# Nanobody design review: ribonuclease P protein subunit p14

The target is ribonuclease P protein subunit p14 from Endopterygota.

Target sequence: MRYLDVSLELPNDSNREISAVFLKKHVMQAVKKLFGAVGAKSQVDILKYNVSDRRFVLRCQSDSYVRLRAALTLASDYEGEPCVYTVHKASANLLSLAADSRTFVH

Starting nanobody, numbered sequentially along the chain: EVQLVESGGGLVQPGRSLTLSCAASGFTLSFYIQGWYRQAPGKQRELVAAIIENVLFYADSVKGRFTISRDNAKNSIYLQMNSLRPEDTALYYCAAFIKKGGKVLDYWGQGTQVTVSS

The two are predicted to dock like this:
Amino acid sequence: MRYLDVSLELPNDSNREISAVFLKKHVMQAVKKLFGAVGAKSQVDILKYNVSDRRFVLRCQSDSYVRLRAALTLASDYEGEPCVYTVHKASANLLSLAADSRTFVH
Amino acid sequence: EVQLVESGGGLVQPGRSLTLSCAASGFTLSFYIQGWYRQAPGKQRELVAAIIENVLFYADSVKGRFTISRDNAKNSIYLQMNSLRPEDTALYYCAAFIKKGGKVLDYWGQGTQVTVSS
């Protein structure tokens, strides 16, 4: 398992609320856009989602990590608006990730 | 303005090797992803191999048989395909992705046909 500490910015709509369901949908669509349906078969879970900061933890299989990271880096559009994902840290261990995240607010 | 041109496809027998080449012109090779995709008749396009930043990725179906490499001096990437199988028959595309000014730009070649059959 790999765990990624991620934030999503919407420069033109900073007040937009995004549910965890739509966030996961967008992440999976970004993976599928780059790698097709076969490449998008990996399970991705959203953990510890702070809606006001749009900060969350993604969990994936280790063999999906590189594809997931590339999809987050190259994602540039959320429903017609500019977007930026930032991967702050990645770890094989959720506890190590949480201990190092000083900007992670409940 | 950016062009990707593939070469090296052809008809080969099973168990043989081919090297595909992809030359880029126009922009520098500072792409975030450079790679090879393929599409067989009646199937969706799939990623075969890629260079993602400094990390190499291979689809499970080609691991151990295919090797991707890059020559920055020639603005080129290559796909060495060994131990070719009939299921490797496809149109192979070179692709490159860059994020510039918050936008993703993707570039695709026209494709080179690889046919593996007796």

All structures and binding changes described here are computed from predicted interfaces, and none is measured.

## The CDRs against the target's helices

V55T, in CDR2, ranks about the same as the starting design, which remains the running best. Threonine rests on target Val66 just as valine does. The two side chains share a branched shape, so this contact appears to tolerate a hydroxyl without profiting from it.

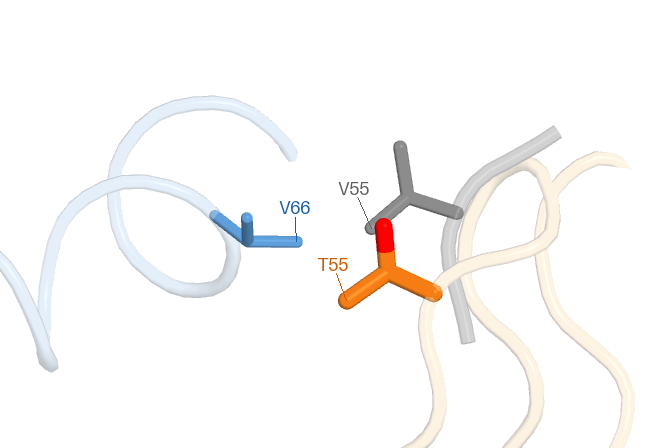
V55T beside target Val66, with the old side chain in gray, the new one in orange and the target in blue. These views use one predicted model apiece and draw its polar contacts as dashes; some don't hold up in repeat predictions, and the text doesn't count them.

Y32S+K99E is a poorer predicted binder. In the running best, CDR1 Tyr32 covers target Ala70, Thr73 and Leu74 and hydrogen-bonds to Thr73, while CDR3 Lys99 bonds to the Thr73 backbone. The variant cannot be placed reliably. Losing the ring or losing lysine's hydrogen-bond donor could each be responsible.

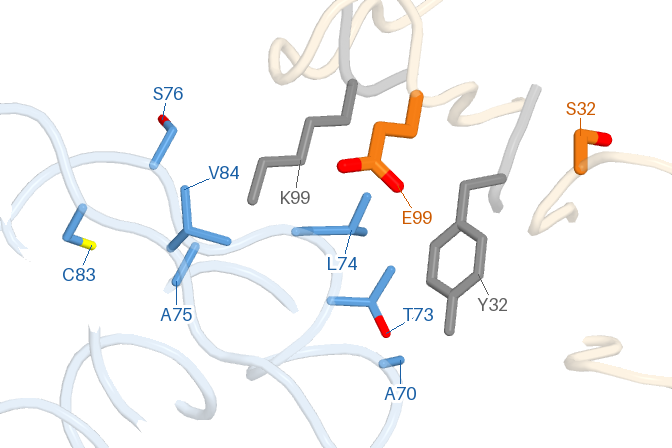
Y32S+K99E with target residues including Ala70, Thr73, Leu74 and Ser76.

I52T+F57L, both in CDR2, ranks worse. Binder Ile52 normally lies against target Val66 and Ala70, and Phe57 against Arg67. No dependable pose emerges for the variant. Reduced nonpolar cover over this helix may matter, but the two substitutions cannot be separated.

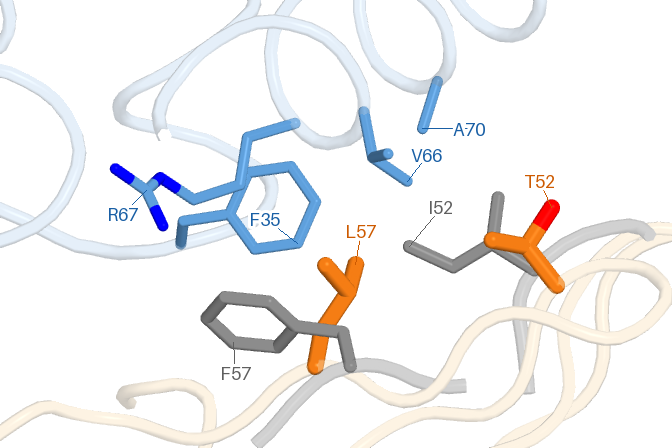
I52T+F57L near target Phe35, Val66, Arg67 and Ala70.

In CDR3, F97T+K99D is expected to hurt. It removes the ring that spans target Leu34 and Leu74, along with lysine's bond to the Thr73 backbone, and the pose becomes uncertain. Threonine offers the leucines little nonpolar surface, and aspartate cannot donate to a backbone carbonyl, so either may contribute.

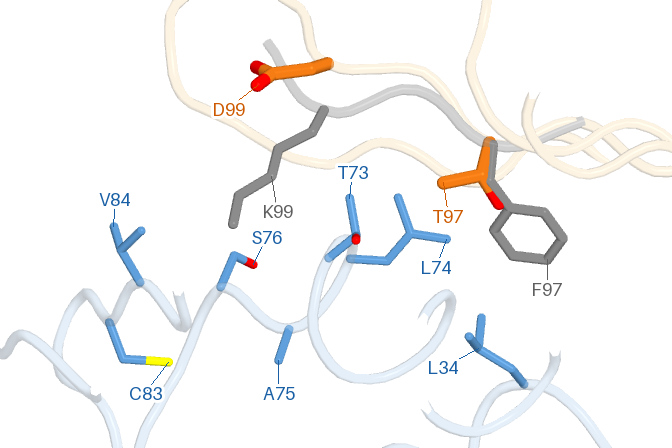
F97T+K99D laid onto the earlier pose, near target Leu34, Thr73 and Leu74.

I33N, in CDR1, ranks worse. Binder Ile33 sits against target Leu74, and with asparagine there the nanobody has no clear placement. A polar amide probably makes a poor partner for leucine, which cannot replace the hydrogen bonds it makes with water.

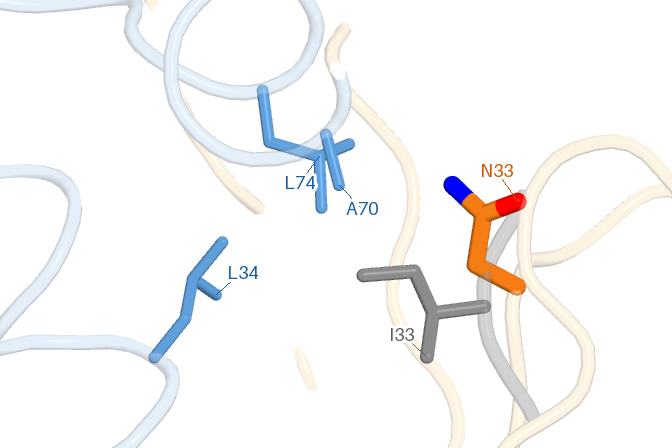
I33N laid onto the earlier pose, with target Leu34, Ala70 and Leu74.

Y32H+V104R ranks better and becomes the running best. His32 stays on target Thr73 and Leu74, giving up tyrosine's hydrogen bond and, in this model, its Ala70 contact. In CDR3, Arg104 meets Leu74 as valine did. Elsewhere, binder Ile33 gains target Leu34 and Phe35, and Lys99 gains Ser76. The smaller ring may let CDR1 settle closer, though neither substitution can be credited alone.

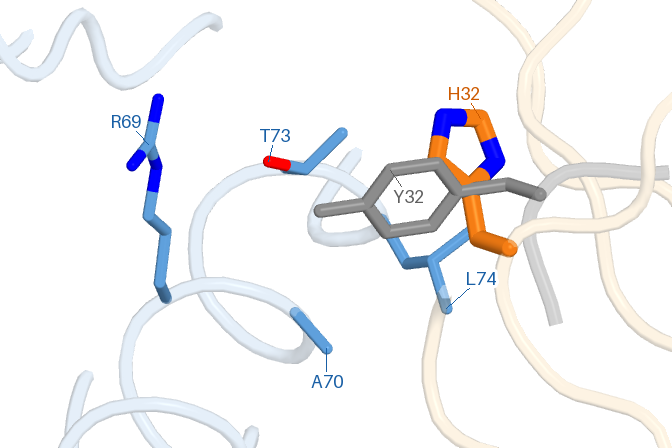
Y32H with target Arg69, Ala70, Thr73 and Leu74.

## Target Leu74 and the adjoining loops

H32Q+R104N gives a poorer predicted binder than the new running best. Gln32 only grazes target Thr73 and Leu74, where histidine made firm contact, and binder Ile33 loses Leu34. Asn104 stays on Leu74 and adds a hydrogen bond to its backbone, which apparently does not offset the looser CDR1 packing.

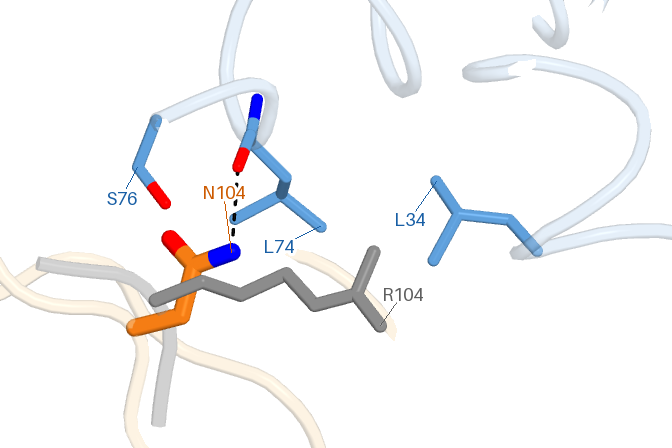
R104N beside target Leu34, Leu74 and Ser76.

G102Y, in CDR3, leaves the ranking essentially unchanged and is not kept. Glycine hardly reaches target Ser76, whereas tyrosine extends to Pro11, Pro82 and Val84. Binder Lys99 trades its backbone bond at Thr73 for one at Cys83. The wider footprint brings no evident predicted benefit.

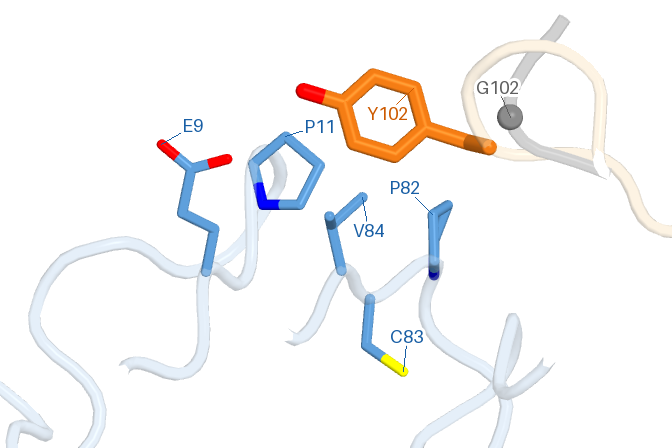
G102Y with target residues including Pro11, Pro82, Cys83 and Val84.

K99R is expected to hurt. Lysine bonds to the backbone of target Thr73 and Ala75 and lies along Leu74 and Ser76, while arginine merely brushes Val84 and Thr86. Binder His32 loses Leu74, and Ile33 loses Leu34 and Phe35, although Arg104 gains a bond to the Leu74 backbone. Charge is preserved, so the bulkier tip may be harder to seat in this variant.

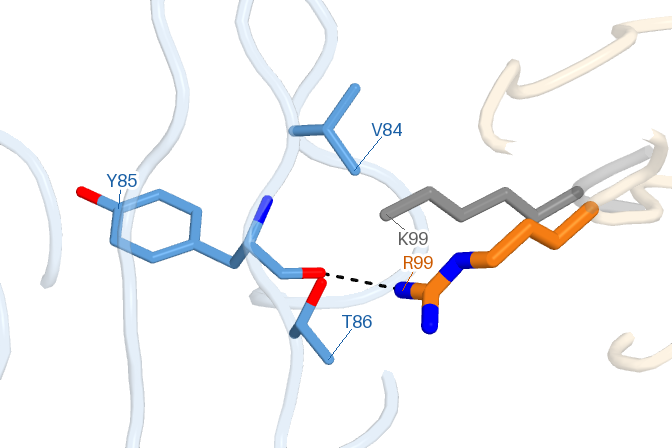
K99R, with the old binder laid onto the new pose, near target Val84, Tyr85 and Thr86.

With I33K, the nanobody ranks far worse. Ile33 in the running best nestles among target Leu34, Phe35, Ala70 and Leu74, and the lysine variant yields no trustworthy pose. The likely cause is the cost of burying a charge among nonpolar side chains.

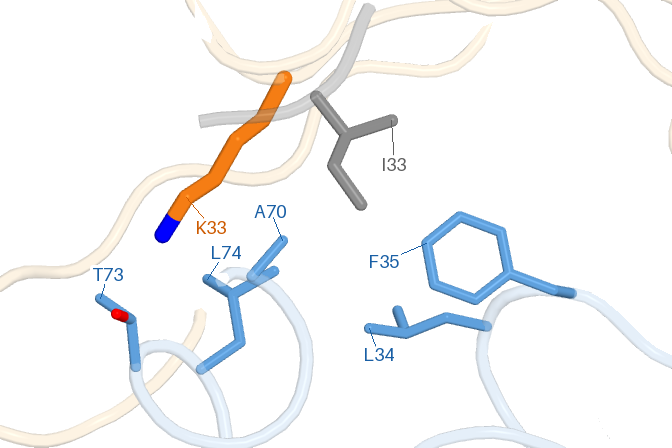
I33K laid onto the earlier pose, among target Leu34, Phe35, Ala70, Thr73 and Leu74.

S30G+G102Y ranks level with the running best and is set aside. CDR1 position 30 has no lasting contact as either serine or glycine. Tyr102 again reaches target Pro11, Pro82 and Val84, and Lys99 again bonds to the Cys83 backbone, suggesting that this outlying patch adds little.

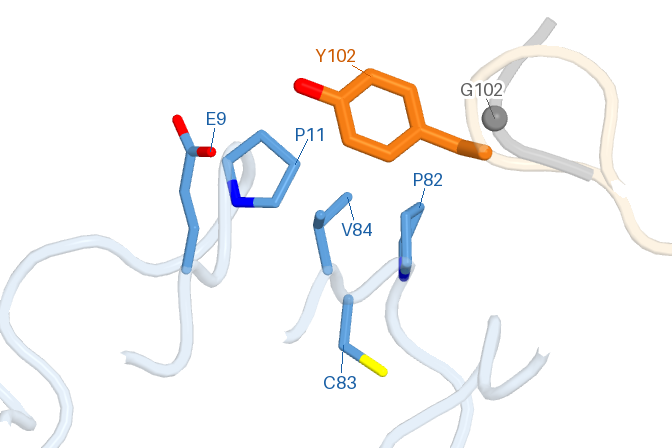
G102Y near target Glu9, Pro11, Pro82, Cys83 and Val84.

F57Y+K99R makes no appreciable difference to the ranking, so the running best stands. Tyr57 keeps phenylalanine's contact with target Arg67 but loses Val38. This time Arg99 bonds to the backbone of Thr73, Ala75 and Cys83 and touches Ser76. Arginine can therefore fit this site, though the contacts do not explain why it does so alongside Tyr57.

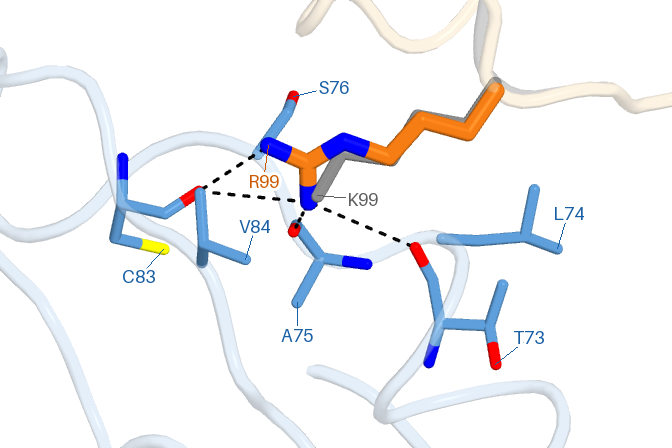
K99R with target residues including Thr73, Ala75, Ser76 and Cys83.

I98P+R104Q, both in CDR3, is a far poorer predicted binder. Ile98 has only a glancing contact with target Leu74, Arg104 rests against it, and the variant's pose is unresolved. Proline restricts the backbone and removes an amide hydrogen, which could distort the loop, but the glutamine may share the blame.

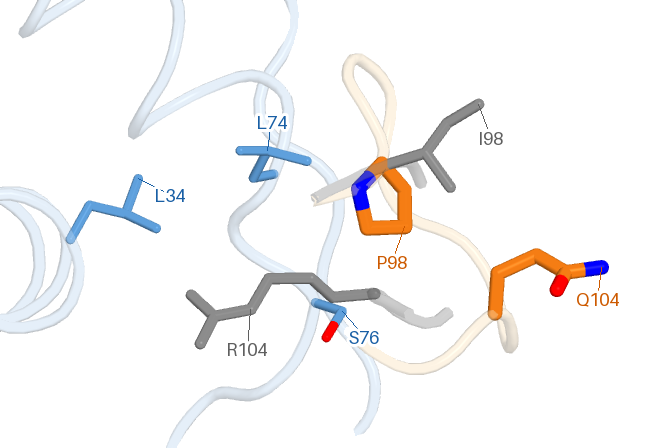
I98P+R104Q laid onto the earlier pose, beside target Leu34, Leu74 and Ser76.

## The CDR2 flank and the hydrophobic centre

F57V is expected to help and is carried into the running best. Phenylalanine touches target Val38 and Arg67, while valine keeps only Arg67, and binder Lys99 loses its bond to the Thr73 backbone. These contacts do not account for the gain. One possibility is that a compact side chain sits more easily against the helix.

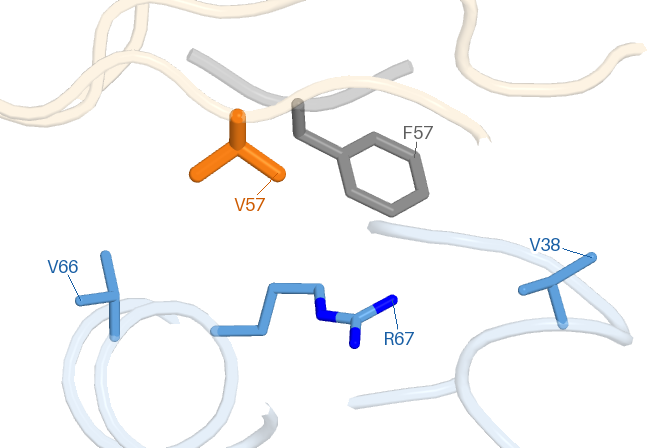
F57V beside target Val38, Val66 and Arg67.

H32W+R104Y ranks far worse. His32 in the running best contacts target Ala70, Thr73 and Leu74, and tryptophan retains just the first two. Tyr104 keeps arginine's Leu74 contact and adds target Lys33 and Leu34, yet binder Ile33 loses Phe35. The larger rings may prop the central surfaces apart.

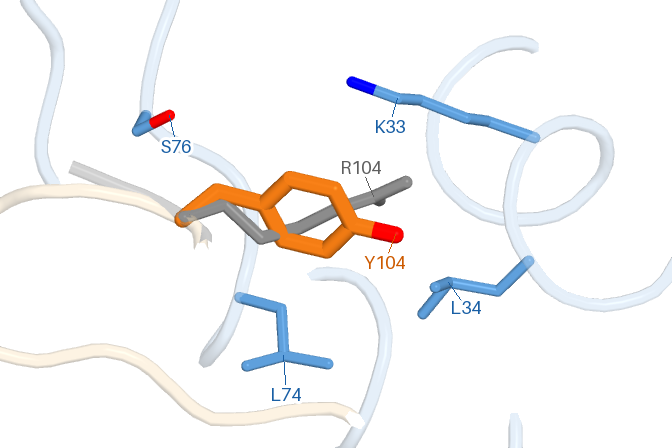
R104Y with target Lys33, Leu34, Leu74 and Ser76.

I52L+V57W is expected to hurt badly. Ile52 bridges target Phe35 and Val66, whereas leucine reaches only Val66. Trp57 adds Phe35 to valine's Arg67 contact, while binder Ile33 loses Phe35. The indole may be displacing both aliphatic side chains from that ring, though leucine's different branching could also matter.

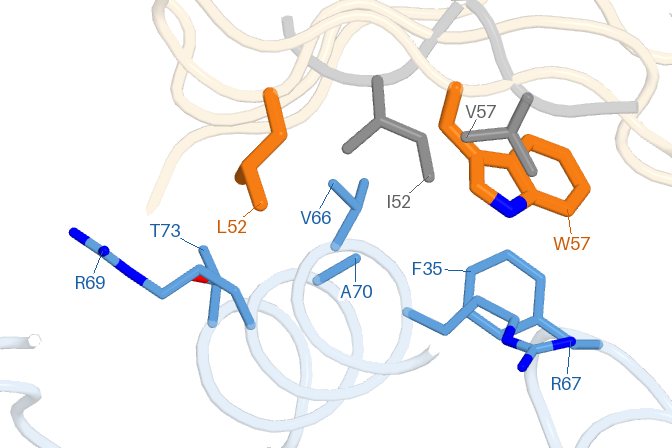
I52L+V57W with target residues including Phe35, Val66 and Arg67.

H32V+I52Y produces a poorer predicted binder. Val32 holds target Thr73 and Leu74 but loses Ala70. Tyr52 keeps Val66, leaves Phe35 for Arg69 and Ala70, and hydrogen-bonds to Thr73. The new contacts seem not to repay the loss of Phe35 packing, of the histidine ring, or of both.

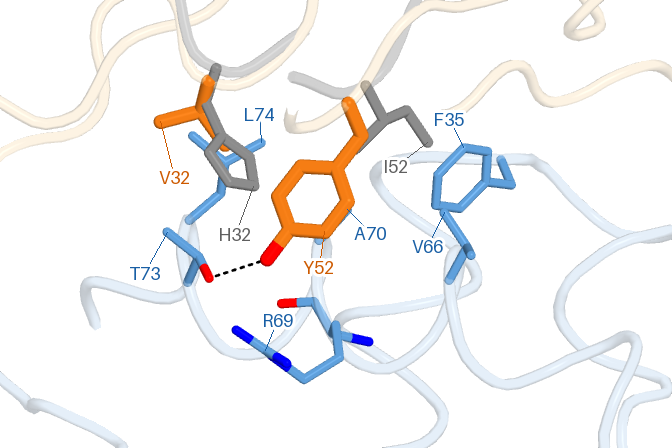
H32V+I52Y near target Phe35, Val66, Arg69, Ala70, Thr73 and Leu74.

I33M+I98V ranks much worse. The nanobody adopts a different pose, in which Met33 retains target Leu74 but loses Leu34, Phe35 and Ala70. Val98 lacks even isoleucine's faint contact with Leu74. Hydrophobicity alone may be insufficient at binder position 33, although the CDR3 substitution clouds that inference.

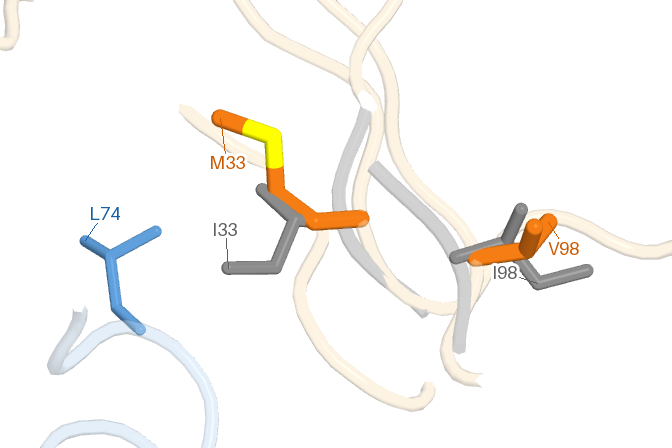
I33M+I98V, with the old binder laid onto the new pose, beside target Leu74.

E53L+F97I is a better predicted binder and becomes the running best. In CDR2, Glu53 has no stable contact, while leucine lies on target Arg69 and Ala70. In CDR3, Phe97 touches only Leu34 in the preceding design, and isoleucine spans Leu34 and Leu74. Both add plausible nonpolar packing against the helices, and their separate contributions are unknown.

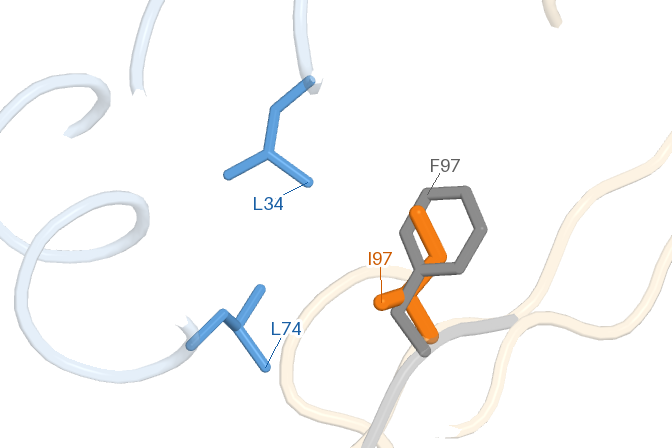
F97I with target Leu34 and Leu74.

## The interface as a whole

The best design overall carries Y32H+E53L+F57V+F97I+V104R. It ranks far better than the start, and its interface is predicted with moderate confidence.

Final sequence: EVQLVESGGGLVQPGRSLTLSCAASGFTLSFHIQGWYRQAPGKQRELVAAIILNVLVYADSVKGRFTISRDNAKNSIYLQMNSLRPEDTALYYCAAIIKKGGKRLDYWGQGTQVTVSS

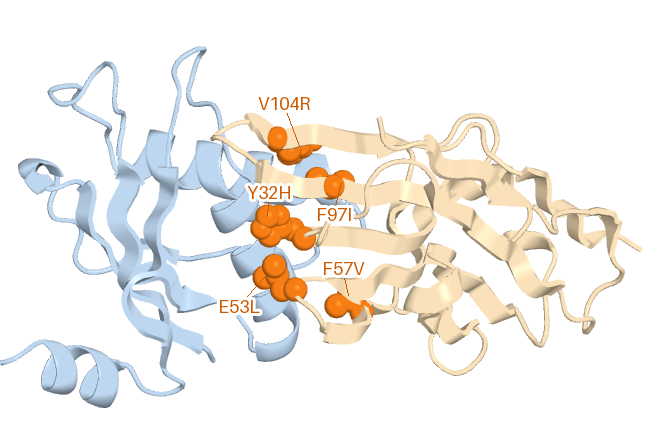
The final complex, with the target in pale blue, the binder in pale orange and side chains that differ from the start as orange spheres.

The predictions favor branched aliphatic side chains over the helical surface formed by target Leu34, Phe35, Val66, Ala70 and Leu74. Binder Ile33 has the clearest support, since asparagine and lysine each rank worse alone, lysine by a wide margin. Ile52 links target Phe35 to Val66, and every variant replacing it ranks worse, though always with a second substitution. Valine is preferred to phenylalanine at binder position 57 and ends up on target Val66, as does Val55, where threonine is tolerated. Leu53 and Ile97 are favored as a pair. Two untested framework residues complete this surface: Leu47 rests on target Phe35, and Tyr37 bonds to the Leu34 backbone.

Around that centre, the predictions favor a long hydrogen-bond donor at binder position 99, facing the target backbone near Ala75, with lysine more dependable than arginine. His32 and Arg104 are supported only together, and Arg104 is not among the final model's main contacts.

The predictions argue against polar or charged residues at binder position 33 and, on evidence from paired substitutions, against acids at 99, proline at 98 and tryptophan at 32 or 57. Reaching toward target Pro11 and Pro82 is expected to add little. Above all, they favor keeping binder Ile33 seated on target Leu34, Phe35 and Leu74, because variants that loosen this packing rank worse even when they gain contacts elsewhere.